# Mutating a nanobody against a DUF5318 domain-containing protein

The starting design is a 121-residue nanobody (VHH) that sits across strands, helices and loops of a DUF5318 domain-containing protein from Acidithrix. All structures and effects on binding described here are computed estimates, and none has been tested by experiment.

Target sequence, possibly one domain of the protein: MERQSKIDISGVNERTVDFVLARRALLRAFGRGEVLKTEICDAQPELMRAALNLGKPKSSICPICRDTKLVSVYFAFGPKLPAHGRCLNSESEIDSILSRHIDAKVYEVEVCLNCKWNHLDRLLAPFVFGEESA

Starting nanobody: QVQLQESGGGLVQPGGSLRLSCAASGRTYSDDIMSWFRQAPGKEREFVAVAGNREISTFYADSVQGRFTVSRDDAKNTVYLQMNSLKPEDTAVYYCAIMQITSTGRLRFYWGQGTQVTVSA

Co-folded model of the target and the binder:
């Protein structure tokens, strides 16, 4: 179960769900030989095209092949968007979507262009309501 | 691995109704994003509807709002599109799509083969 957290991106209050624990567990399972490389380096052609054409370079290196910097791709869902699952290429576009659409969600995915490793990093969502101070 | 098969298309008169089904084989999850798209001859594929999950509310393209209803039955791995008050402009091949986030956090995309809907007098 993902937990919800509050995040501020470019002055917009947003709720973030991160997947760091799932990523860590998967990488530990790979390191222990419990999953195969072919089972986790399986980005489909559609995702690879998005990563190649619209991917935003990350500073981190692919945890599997350890040779290539990862890219991030962003997929947006929400009312009145012209295309669902549209890959975004900037934080200003993300902020624009989230500030205009109360139900908008943005999925942040890392991809390795070399070995096809892929993993969901964060789900960015608008701040839904005031959270209690505790 | 997921495979999608749409059904329920056909020929209908304006004002009529059709119900499309999309059966998924293989493992699906309640957090999968299940959507309907359509493509008319000579047009680009366009969004129709998304069935809500815990993170995404159900919503519709403006052109079908109020006439179409999407629903999902996770126990049967099936998503439905109820189409009422059909117009000739709704004539298209209708596609079911899933964006799946697997239990290990990887992204998978699946598309059906499509089902033809023809609305004509």
């Amino acid at each position: 179960m993902e937990r919800q957290s509050k995040i501020d991106i470019s002055g917009v209050n947003e709720r973030t769900v991160d997947f760091v624990l799932a990523r860590r567990a998967l990488l530990r399972a790979f390191g222990r030989g419990e999953v195969l490389k072919t089972e986790i380096c399986d980005a489909q052609p559609e995702l690879m095209r998005a990563a190649l054409n619209l991917g935003k370079p990350k500073s981190s290196i692919c945890p599997i092949c350890r040779d290539t910097k990862l890219v991030s791709v962003y997929f947006a869902f929400g009312p009145k968007l012209p295309a669902h699952g549209r890959c975004l290429n900037s934080e200003s576009e993300i902020d624009s979507i989230l500030s205009r659409h109360i139900d908008a969600k943005v999925y942040e995915v890392e991809v390795c262009l070399n070995c096809k490793w892929n993993h969901l990093d964060r789900l960015l969502a608008p701040f839904v309501f005031g959270e209690e101070s505790a | 691995q997921v495979q999608l098969q749409e059904s329920g298309g056909g020929l209908v008169q304006p004002g009529g109704s059709l119900r499309l089904s999309c059966a998924a084989s293989g493992r699906t999850y309640s957090d999968d994003i299940m959507s309907w798209f359509r493509q008319a001859p000579g047009k680009e594929r366009e969004f129709v509807a998304v069935a809500g999950n815990r993170e995404i509310s159900t919503f519709y393209a403006d052109s079908v709002q109020g006439r179409f209803t999407v629903s999902r039955d996770d126990a049967k791995n099936t998503v439905y599109l109820q189409m009422n008050s059909l117009k000739p402009e709704d004539t298209a091949v209708y596609y079911c799509a899933i964006m799946q986030i697997t239990s290990t956090g990887r992204l998978r995309f699946y598309w059906g083969q499509g089902t033809q809907v023809t609305v004509s007098a």

Residues are numbered sequentially along each chain, without an antibody numbering scheme. The binder's CDR3 supplies much of the interface. Its Met99, Ile101, Leu107 and Phe109 cover a hydrophobic surface formed by target Phe75, Phe77, Tyr107, Val109 and Leu120, while its Arg106 and Arg108 both form salt bridges with target Asp42. The loop's backbone hydrogen-bonds to target Gln44, Asn118, His119 and Leu120.

Alongside, binder Ile33 in CDR1 and Ile56 and Phe59 in CDR2 gather around target Phe77, and framework Phe47 rests against target His84. This design is the first lead, and each candidate is built from and compared with the current lead.

## Phe59Ser and Gly105Leu

Pairing Phe59Ser in CDR2 with Gly105Leu in CDR3 gives a better predicted binder. Binder Gly105 offers only a backbone hydrogen bond to target Leu120. Leucine keeps that bond and adds a side chain that lies against target Phe19, His119 and Leu120, although binder Thr104 loses its backbone bond to His119.

Binder Ser59 still touches target Pro79 but gives up the ring's contacts with Phe77, Gly78 and His84. The new hydrophobic packing plausibly outweighs these losses, though the pair does not separate the two effects. Both mutations enter the current lead.

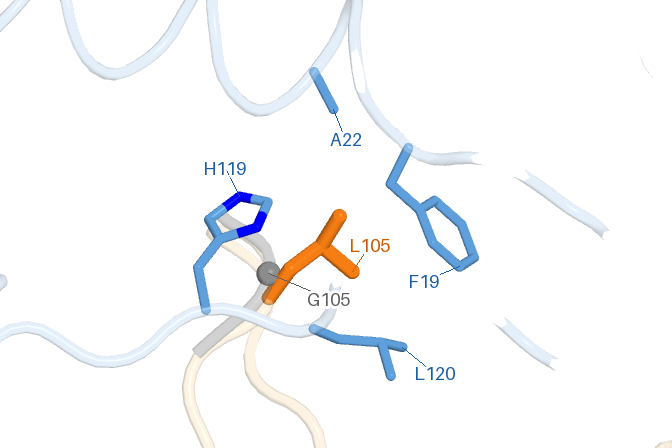
Gly105Leu beside target Phe19, Ala22, His119 and Leu120, with the old residue in gray, the new one in orange and target residues in blue. The close-ups each come from a single predicted structure, whose polar contacts are dashed; a bond that most other predictions lack is treated as absent in the text.

## Ser57Arg

Ser57Arg in CDR2 is predicted to be tolerated, with essentially no change in affinity. The serine's hydrogen bond to target Asp103 becomes a salt bridge, and binder Ser35 gains a hydrogen bond to target His84. However, binder Glu55 loses a salt bridge to target Lys105 and contact with Leu123, and binder Ile33 leaves target Tyr107. Gains and losses appear to cancel, and the lead keeps serine.

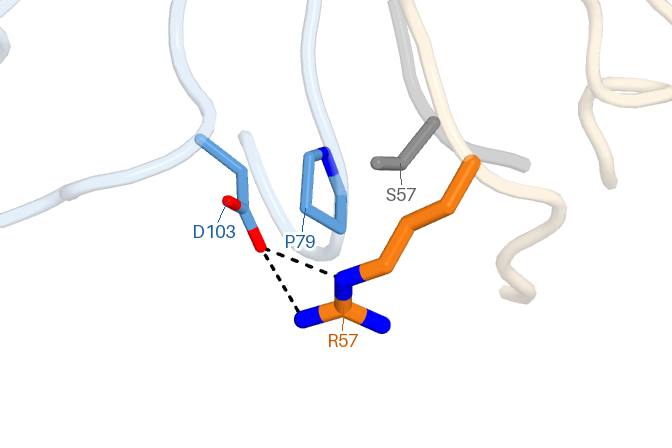
Ser57Arg with target Pro79 and Asp103.

## Arg108Pro

Arg108Pro in CDR3 is predicted to be severely damaging. The arginine pairs with the charge of target Asp42, hydrogen-bonds to its backbone and lies against target Gln44. Proline cannot supply those polar interactions and also restricts the loop's backbone. Either could matter, but the candidate cannot be placed reliably on the target, so its contacts are unknown. Arg108 stays.

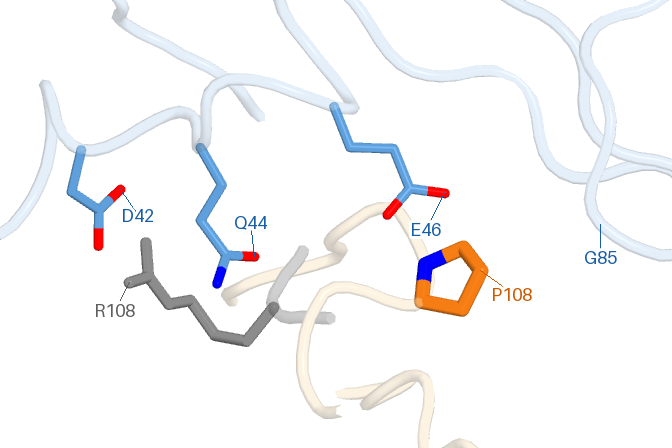
Arg108Pro laid onto the earlier design's pose, with target Asp42, Gln44 and Glu46.

## Arg106Tyr

With Arg106Tyr in CDR3, predicted affinity falls sharply. In the lead, this arginine forms a salt bridge with target Asp42, bonds to the backbone of Glu39 and contacts Ile40 and Asn118. A rigid, neutral ring seems a poor substitute for a flexible cation beside this acidic patch, though no dependable pose emerges to confirm it. The mutation is dropped.

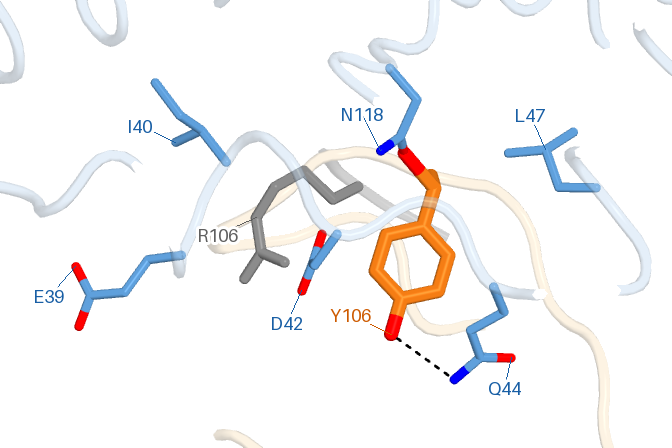
Arg106Tyr among target Glu39, Ile40, Asp42 and Asn118.

## Ser59Phe and Phe109His

Ser59Phe, which restores the CDR2 ring, and Phe109His in CDR3 are together predicted to stabilize the complex. Binder Phe59 reaches target Gly78 as well as Pro79. Binder His109 keeps the backbone hydrogen bond to target Gln44 and the contact with Glu46, but loses Phe75 in this model.

A polar imidazole may suit the neighboring glutamate better than a phenyl ring does, or the restored CDR2 packing may be responsible. Neither mutation can be credited alone, and both carry forward.

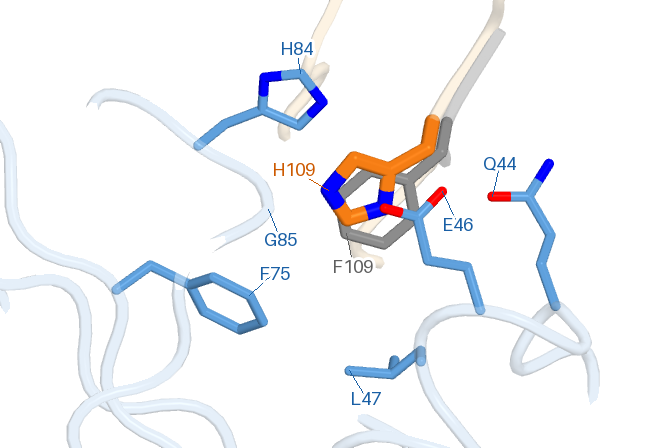
Phe109His near target Gln44, Glu46, Leu47 and Phe75.

## Glu55Phe and Arg106Pro

The candidate carrying Glu55Phe in CDR2 and Arg106Pro in CDR3 is a far poorer predicted binder. In the current lead's model, binder Glu55 makes a backbone hydrogen bond to target Lys105, and binder Arg106 rests against target Ile40 and Asn118. Proline may distort CDR3, while phenylalanine removes a negative charge near a lysine. With no trustworthy placement, the cause stays open, and both are discarded.

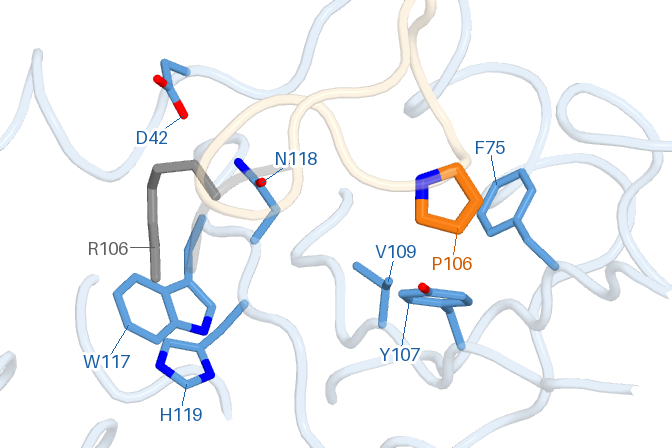
Arg106Pro laid onto the earlier design's pose, with target residues including Asp42, Asn118 and His119.

## Met99Arg

Met99Arg in CDR3 is predicted to destabilize the complex greatly. The methionine nestles among target Phe77, His84 and Tyr107, where a flexible nonpolar chain can fit between rings. Arginine would probably have to shed water there without an acidic partner to compensate. That inference rests on the lead, since the candidate's position is uncertain. Met99 is retained.

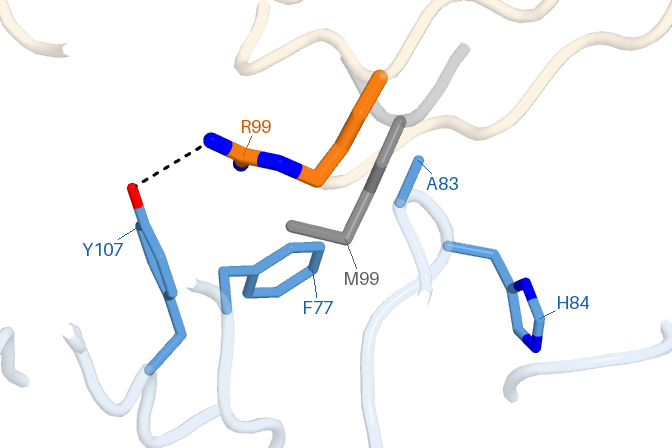
Met99Arg with target Phe77, Ala83, His84 and Tyr107.

## Ser35Arg and Tyr110Pro

Predicted affinity falls steeply with Ser35Arg in CDR1 and Tyr110Pro in CDR3. The original residues only graze the target, the serine at Ala83 and His84 and the tyrosine at Gln44, so lost contacts do not explain the result. Crowding by arginine or backbone strain from proline is possible, but the model settles on no reliable arrangement. Neither is kept.

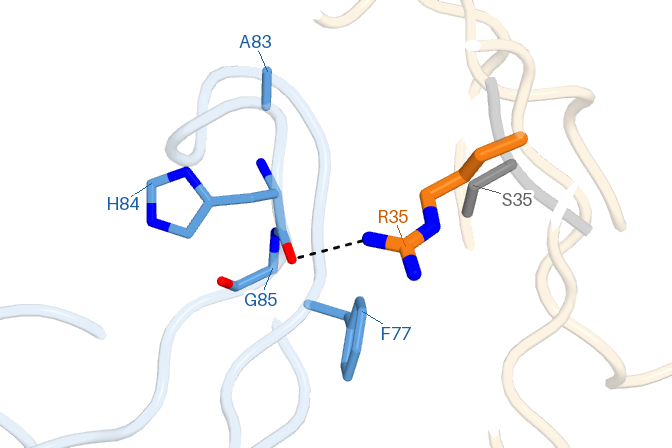
Ser35Arg near target Phe77, Ala83, His84 and Gly85.

## Ile56Leu and Arg108Asn

Combining Ile56Leu in CDR2 with Arg108Asn in CDR3 is predicted to be very damaging. Binder Asn108 still touches target Gln44 but makes neither the salt bridge nor the hydrogen bond to Asp42. Binder Leu56 keeps target Phe77 and loses Lys105.

Elsewhere, binder Glu55 loses its backbone bond to target Lys105, and binder Leu107 loses its packing with target Leu47 and its backbone bond to Asn118. The missing charge is a likely contributor, consistent with Arg108Pro, though the leucine may share responsibility. The lead is unchanged.

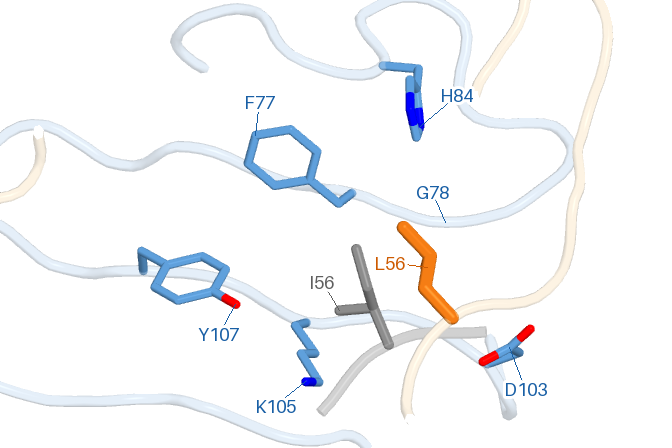
Ile56Leu beside target Phe77, Asp103, Lys105 and Tyr107.

## Ile101Phe

Ile101Phe in CDR3 is predicted to be advantageous. The isoleucine contacts target Tyr107 and Leu120, and phenylalanine holds both while extending to Val109. The larger, flat side chain probably covers this hydrophobic strand surface more completely.

Binder Leu107 gives up its own contact with target Val109, while binder Val50 gains target Phe77 and binder Phe59 gains target Asp103. Because this mutation is made alone, the improvement belongs to it, including these indirect adjustments. It joins the current lead.

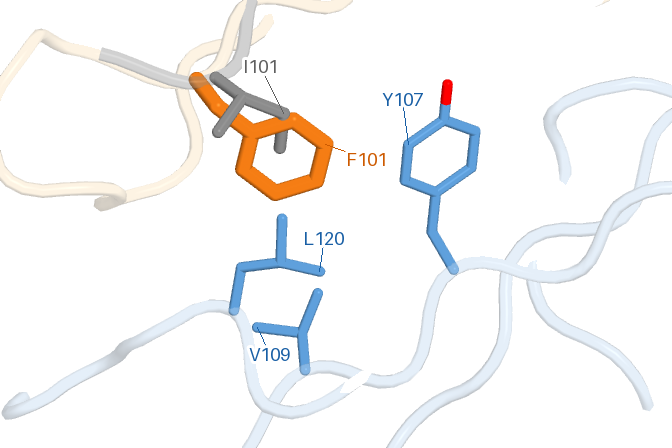
Ile101Phe with target Tyr107, Val109 and Leu120.

## Met99Phe and Arg106Thr

Met99Phe and Arg106Thr, both in CDR3, yield a much poorer predicted binder. Binder Phe99 touches target Phe75 and Phe77 but loses Tyr107. Binder Thr106 stays against target Ile40 and Asn118 and hydrogen-bonds to Asp42, yet lacks the salt bridge and no longer reaches Glu39.

Binder Thr104 picks up target Ile40, while the contacts just gained by binder Val50 and Phe59 disappear. A neutral hydrogen bond may be too little to replace the charge pair, though the ring could also fit badly. Both mutations are rejected.

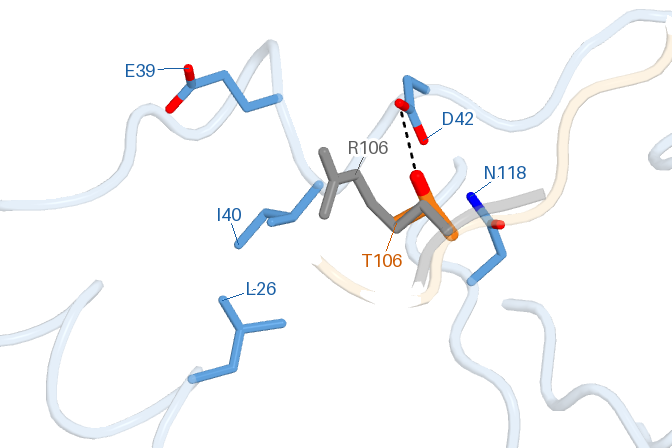
Arg106Thr among target Leu26, Glu39, Ile40, Asp42 and Asn118.

## Ile33Arg

Ile33Arg in CDR1 is predicted to destabilize the complex markedly. Isoleucine lies against target Phe77 and Tyr107, whereas arginine retains only Phe77. Binder Glu55 also loses contact with target Leu123. As with Met99Arg, the likely difficulty is a charge brought onto an aromatic surface that suits nonpolar partners. The lead keeps Ile33.

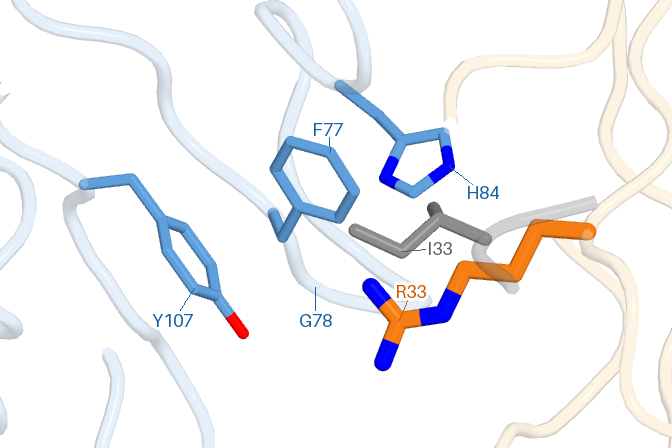
Ile33Arg near target Phe77, Gly78, His84 and Tyr107.

## Ile56Met and Thr104Ile

With Ile56Met in CDR2 and Thr104Ile in CDR3, predicted affinity falls a long way. In the lead, binder Ile56 contacts target Phe77 and Lys105, and binder Thr104 contacts target Leu26. Both replacements look chemically compatible with such packing, yet the candidate has no convincing docked position. The contacts offer no clear explanation, and the pair is set aside.

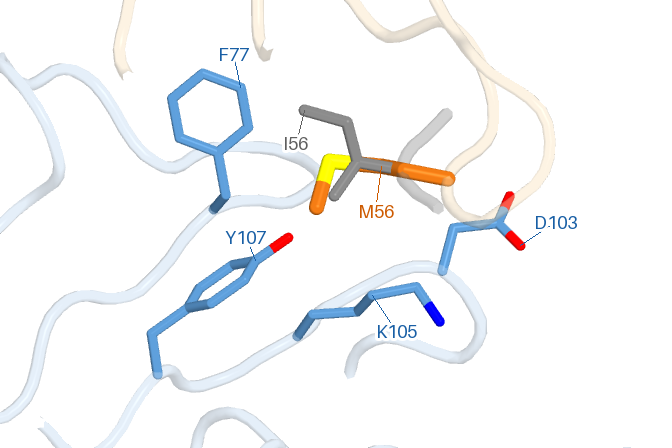
Ile56Met with target Phe77, Asp103, Lys105 and Tyr107.

## Phe101Trp and Arg106Thr

The CDR3 pair Phe101Trp and Arg106Thr is predicted to be strongly damaging. Tryptophan touches the same target residues as phenylalanine, so its bulk brings no new partner. Threonine again hydrogen-bonds to target Asp42 while losing the salt bridge and Glu39. Binder Val50, Glu55 and Phe59 also lose target Phe77, Leu123 and Asp103, respectively. Suspicion falls on the recurring threonine, although it is not tested alone. Neither mutation carries forward.

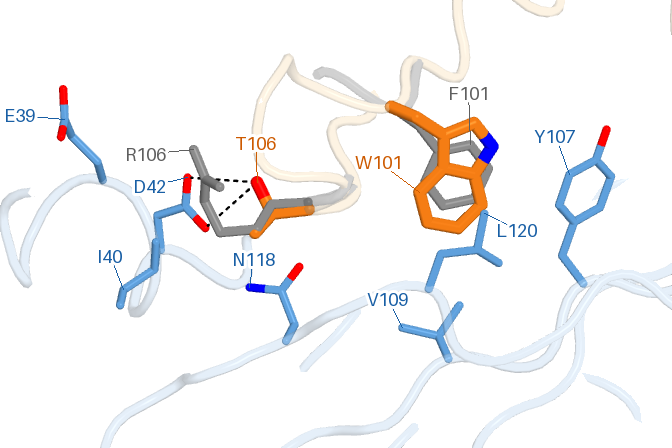
Arg106Thr and Phe101Trp with target residues including Glu39, Asp42, Tyr107, Val109 and Leu120.

## Leu105Ile and Arg106Lys

Leu105Ile with Arg106Lys in CDR3 makes a far poorer predicted binder, whose placement is unresolved. Isoleucine moves the branch point next to the backbone, which might disturb packing against target Phe19, His119 and Leu120. Lysine keeps the positive charge but lacks the broad guanidinium group with which arginine engages both target Asp42 and the Glu39 backbone. Either conservative change could be responsible, and the lead stands.

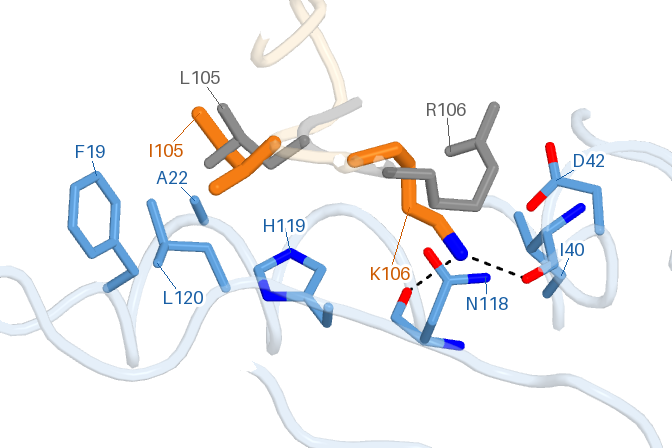
Arg106Lys and Leu105Ile near target Phe19, Ile40, Asp42, His119 and Leu120.

## Leu105Met and Arg106Tyr

Leu105Met and Arg106Tyr are together predicted to destabilize the complex severely. Methionine could in principle supply nonpolar packing near target Phe19 and Leu120, but tyrosine cannot form the salt bridge to target Asp42. No credible pose is available. Arg106Tyr alone has a similar predicted cost in an earlier lead, so it may suffice here, leaving methionine's effect unknown. Both are dropped.

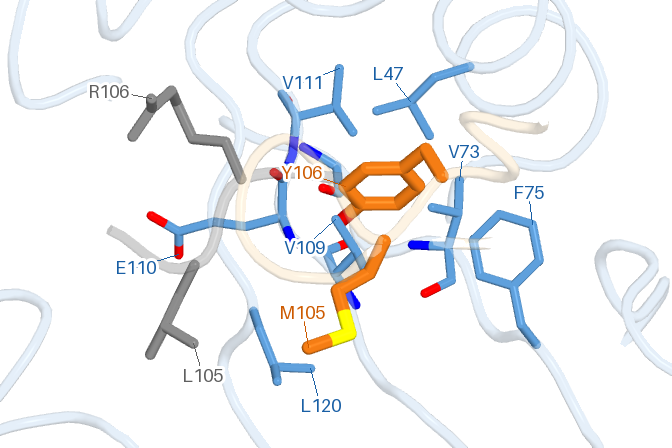
Arg106Tyr and Leu105Met laid onto the earlier design's pose, with target residues including Leu47, Phe75, Val109 and Leu120.

## Ser57Val and Arg108Ser

Predicted affinity falls heavily when Ser57Val in CDR2 accompanies Arg108Ser in CDR3. Binder position 57 trades a glancing contact with target Asp103 for packing against Pro79. Binder Ser108 loses target Asp42 entirely and only brushes Gln44. The nanobody shifts, and its Val50, Phe59 and Met99 separate from target Phe77, Asp103 and Phe75, respectively. This fits an anchoring role for Arg108 without clearing the valine. The lead takes neither.

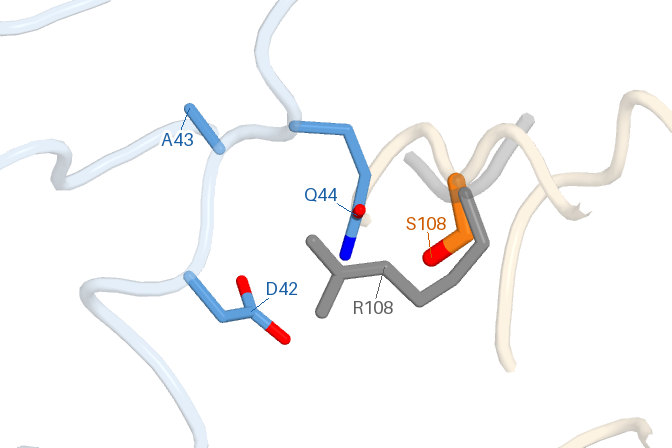
Arg108Ser beside target Asp42, Ala43 and Gln44.

## Phe101Ile and Leu105Gly

Phe101Ile and Leu105Gly, which return two CDR3 positions to their starting residues, are predicted to be highly damaging. Binder Ile101 no longer reaches target Val109. Binder Gly105 keeps its backbone bond to target Leu120 but loses the packing against Phe19, His119 and Leu120. Binder Val50 and Ile56 also leave target Phe77, and binder Glu55 leaves target Leu123. The result supports the value of the larger side chains as a pair, and both stay.

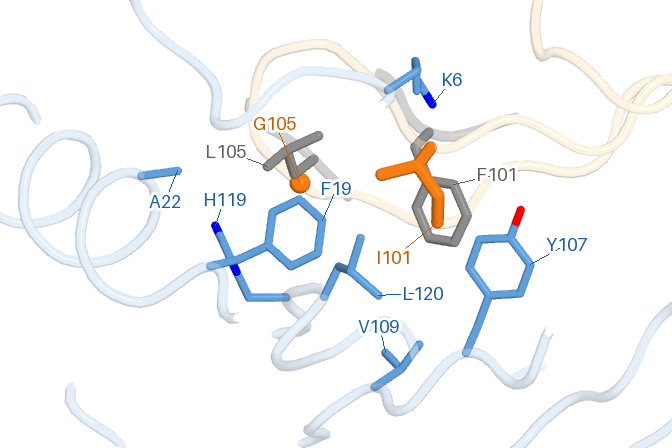
Leu105Gly and Phe101Ile with target Phe19, Tyr107, Val109, His119 and Leu120.

## The final design

The best design overall is the lead established by Ile101Phe. It differs from the start by Ile101Phe, Gly105Leu and Phe109His, with position 59 back at phenylalanine. It is a far better predicted binder than the starting nanobody, and its interface is modeled with confidence. In this model, binder His109 touches target Phe75 as well as Glu46, and framework Trp111 hydrogen-bonds to that glutamate.

Final nanobody: QVQLQESGGGLVQPGGSLRLSCAASGRTYSDDIMSWFRQAPGKEREFVAVAGNREISTFYADSVQGRFTVSRDDAKNTVYLQMNSLKPEDTAVYYCAIMQFTSTLRLRHYWGQGTQVTVSA

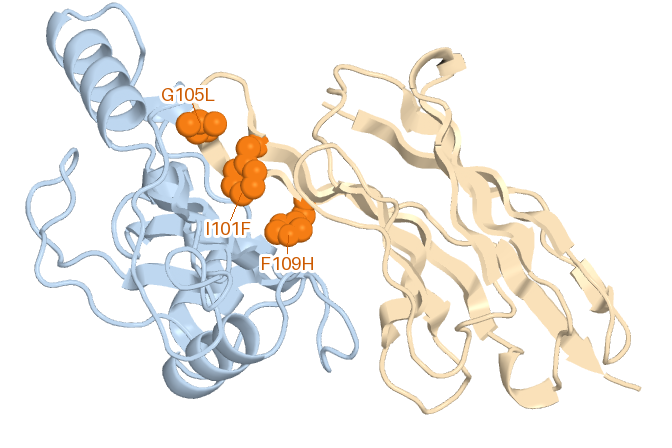
The whole final complex, with the target in pale blue, the binder in pale orange and the side chains that differ from the start as orange spheres.

## What this target wants from a binder

The predictions favor a CDR3 that combines hydrophobic coverage with charged anchors. Binder Phe101 suits the surface of target Tyr107, Val109 and Leu120, and is the only gain isolated by a single mutation. Leucine at binder position 105, against target Phe19, His119 and Leu120, and histidine at 109, beside target Glu46, have support only from paired changes. Arginine is favored at binder positions 106 and 108, facing target Asp42: every candidate replacing either is a much poorer predicted binder.

Around target Phe77 and Tyr107, the models favor nonpolar side chains, particularly binder Ile33 and Met99, with Ile56 and Phe59 retained nearby. They argue against putting arginine on this aromatic patch, introducing proline into the contacting stretch of CDR3, or shrinking positions 101 and 105 together. An extra salt bridge from position 57 brings no predicted benefit, so a new contact is best judged together with whatever it displaces.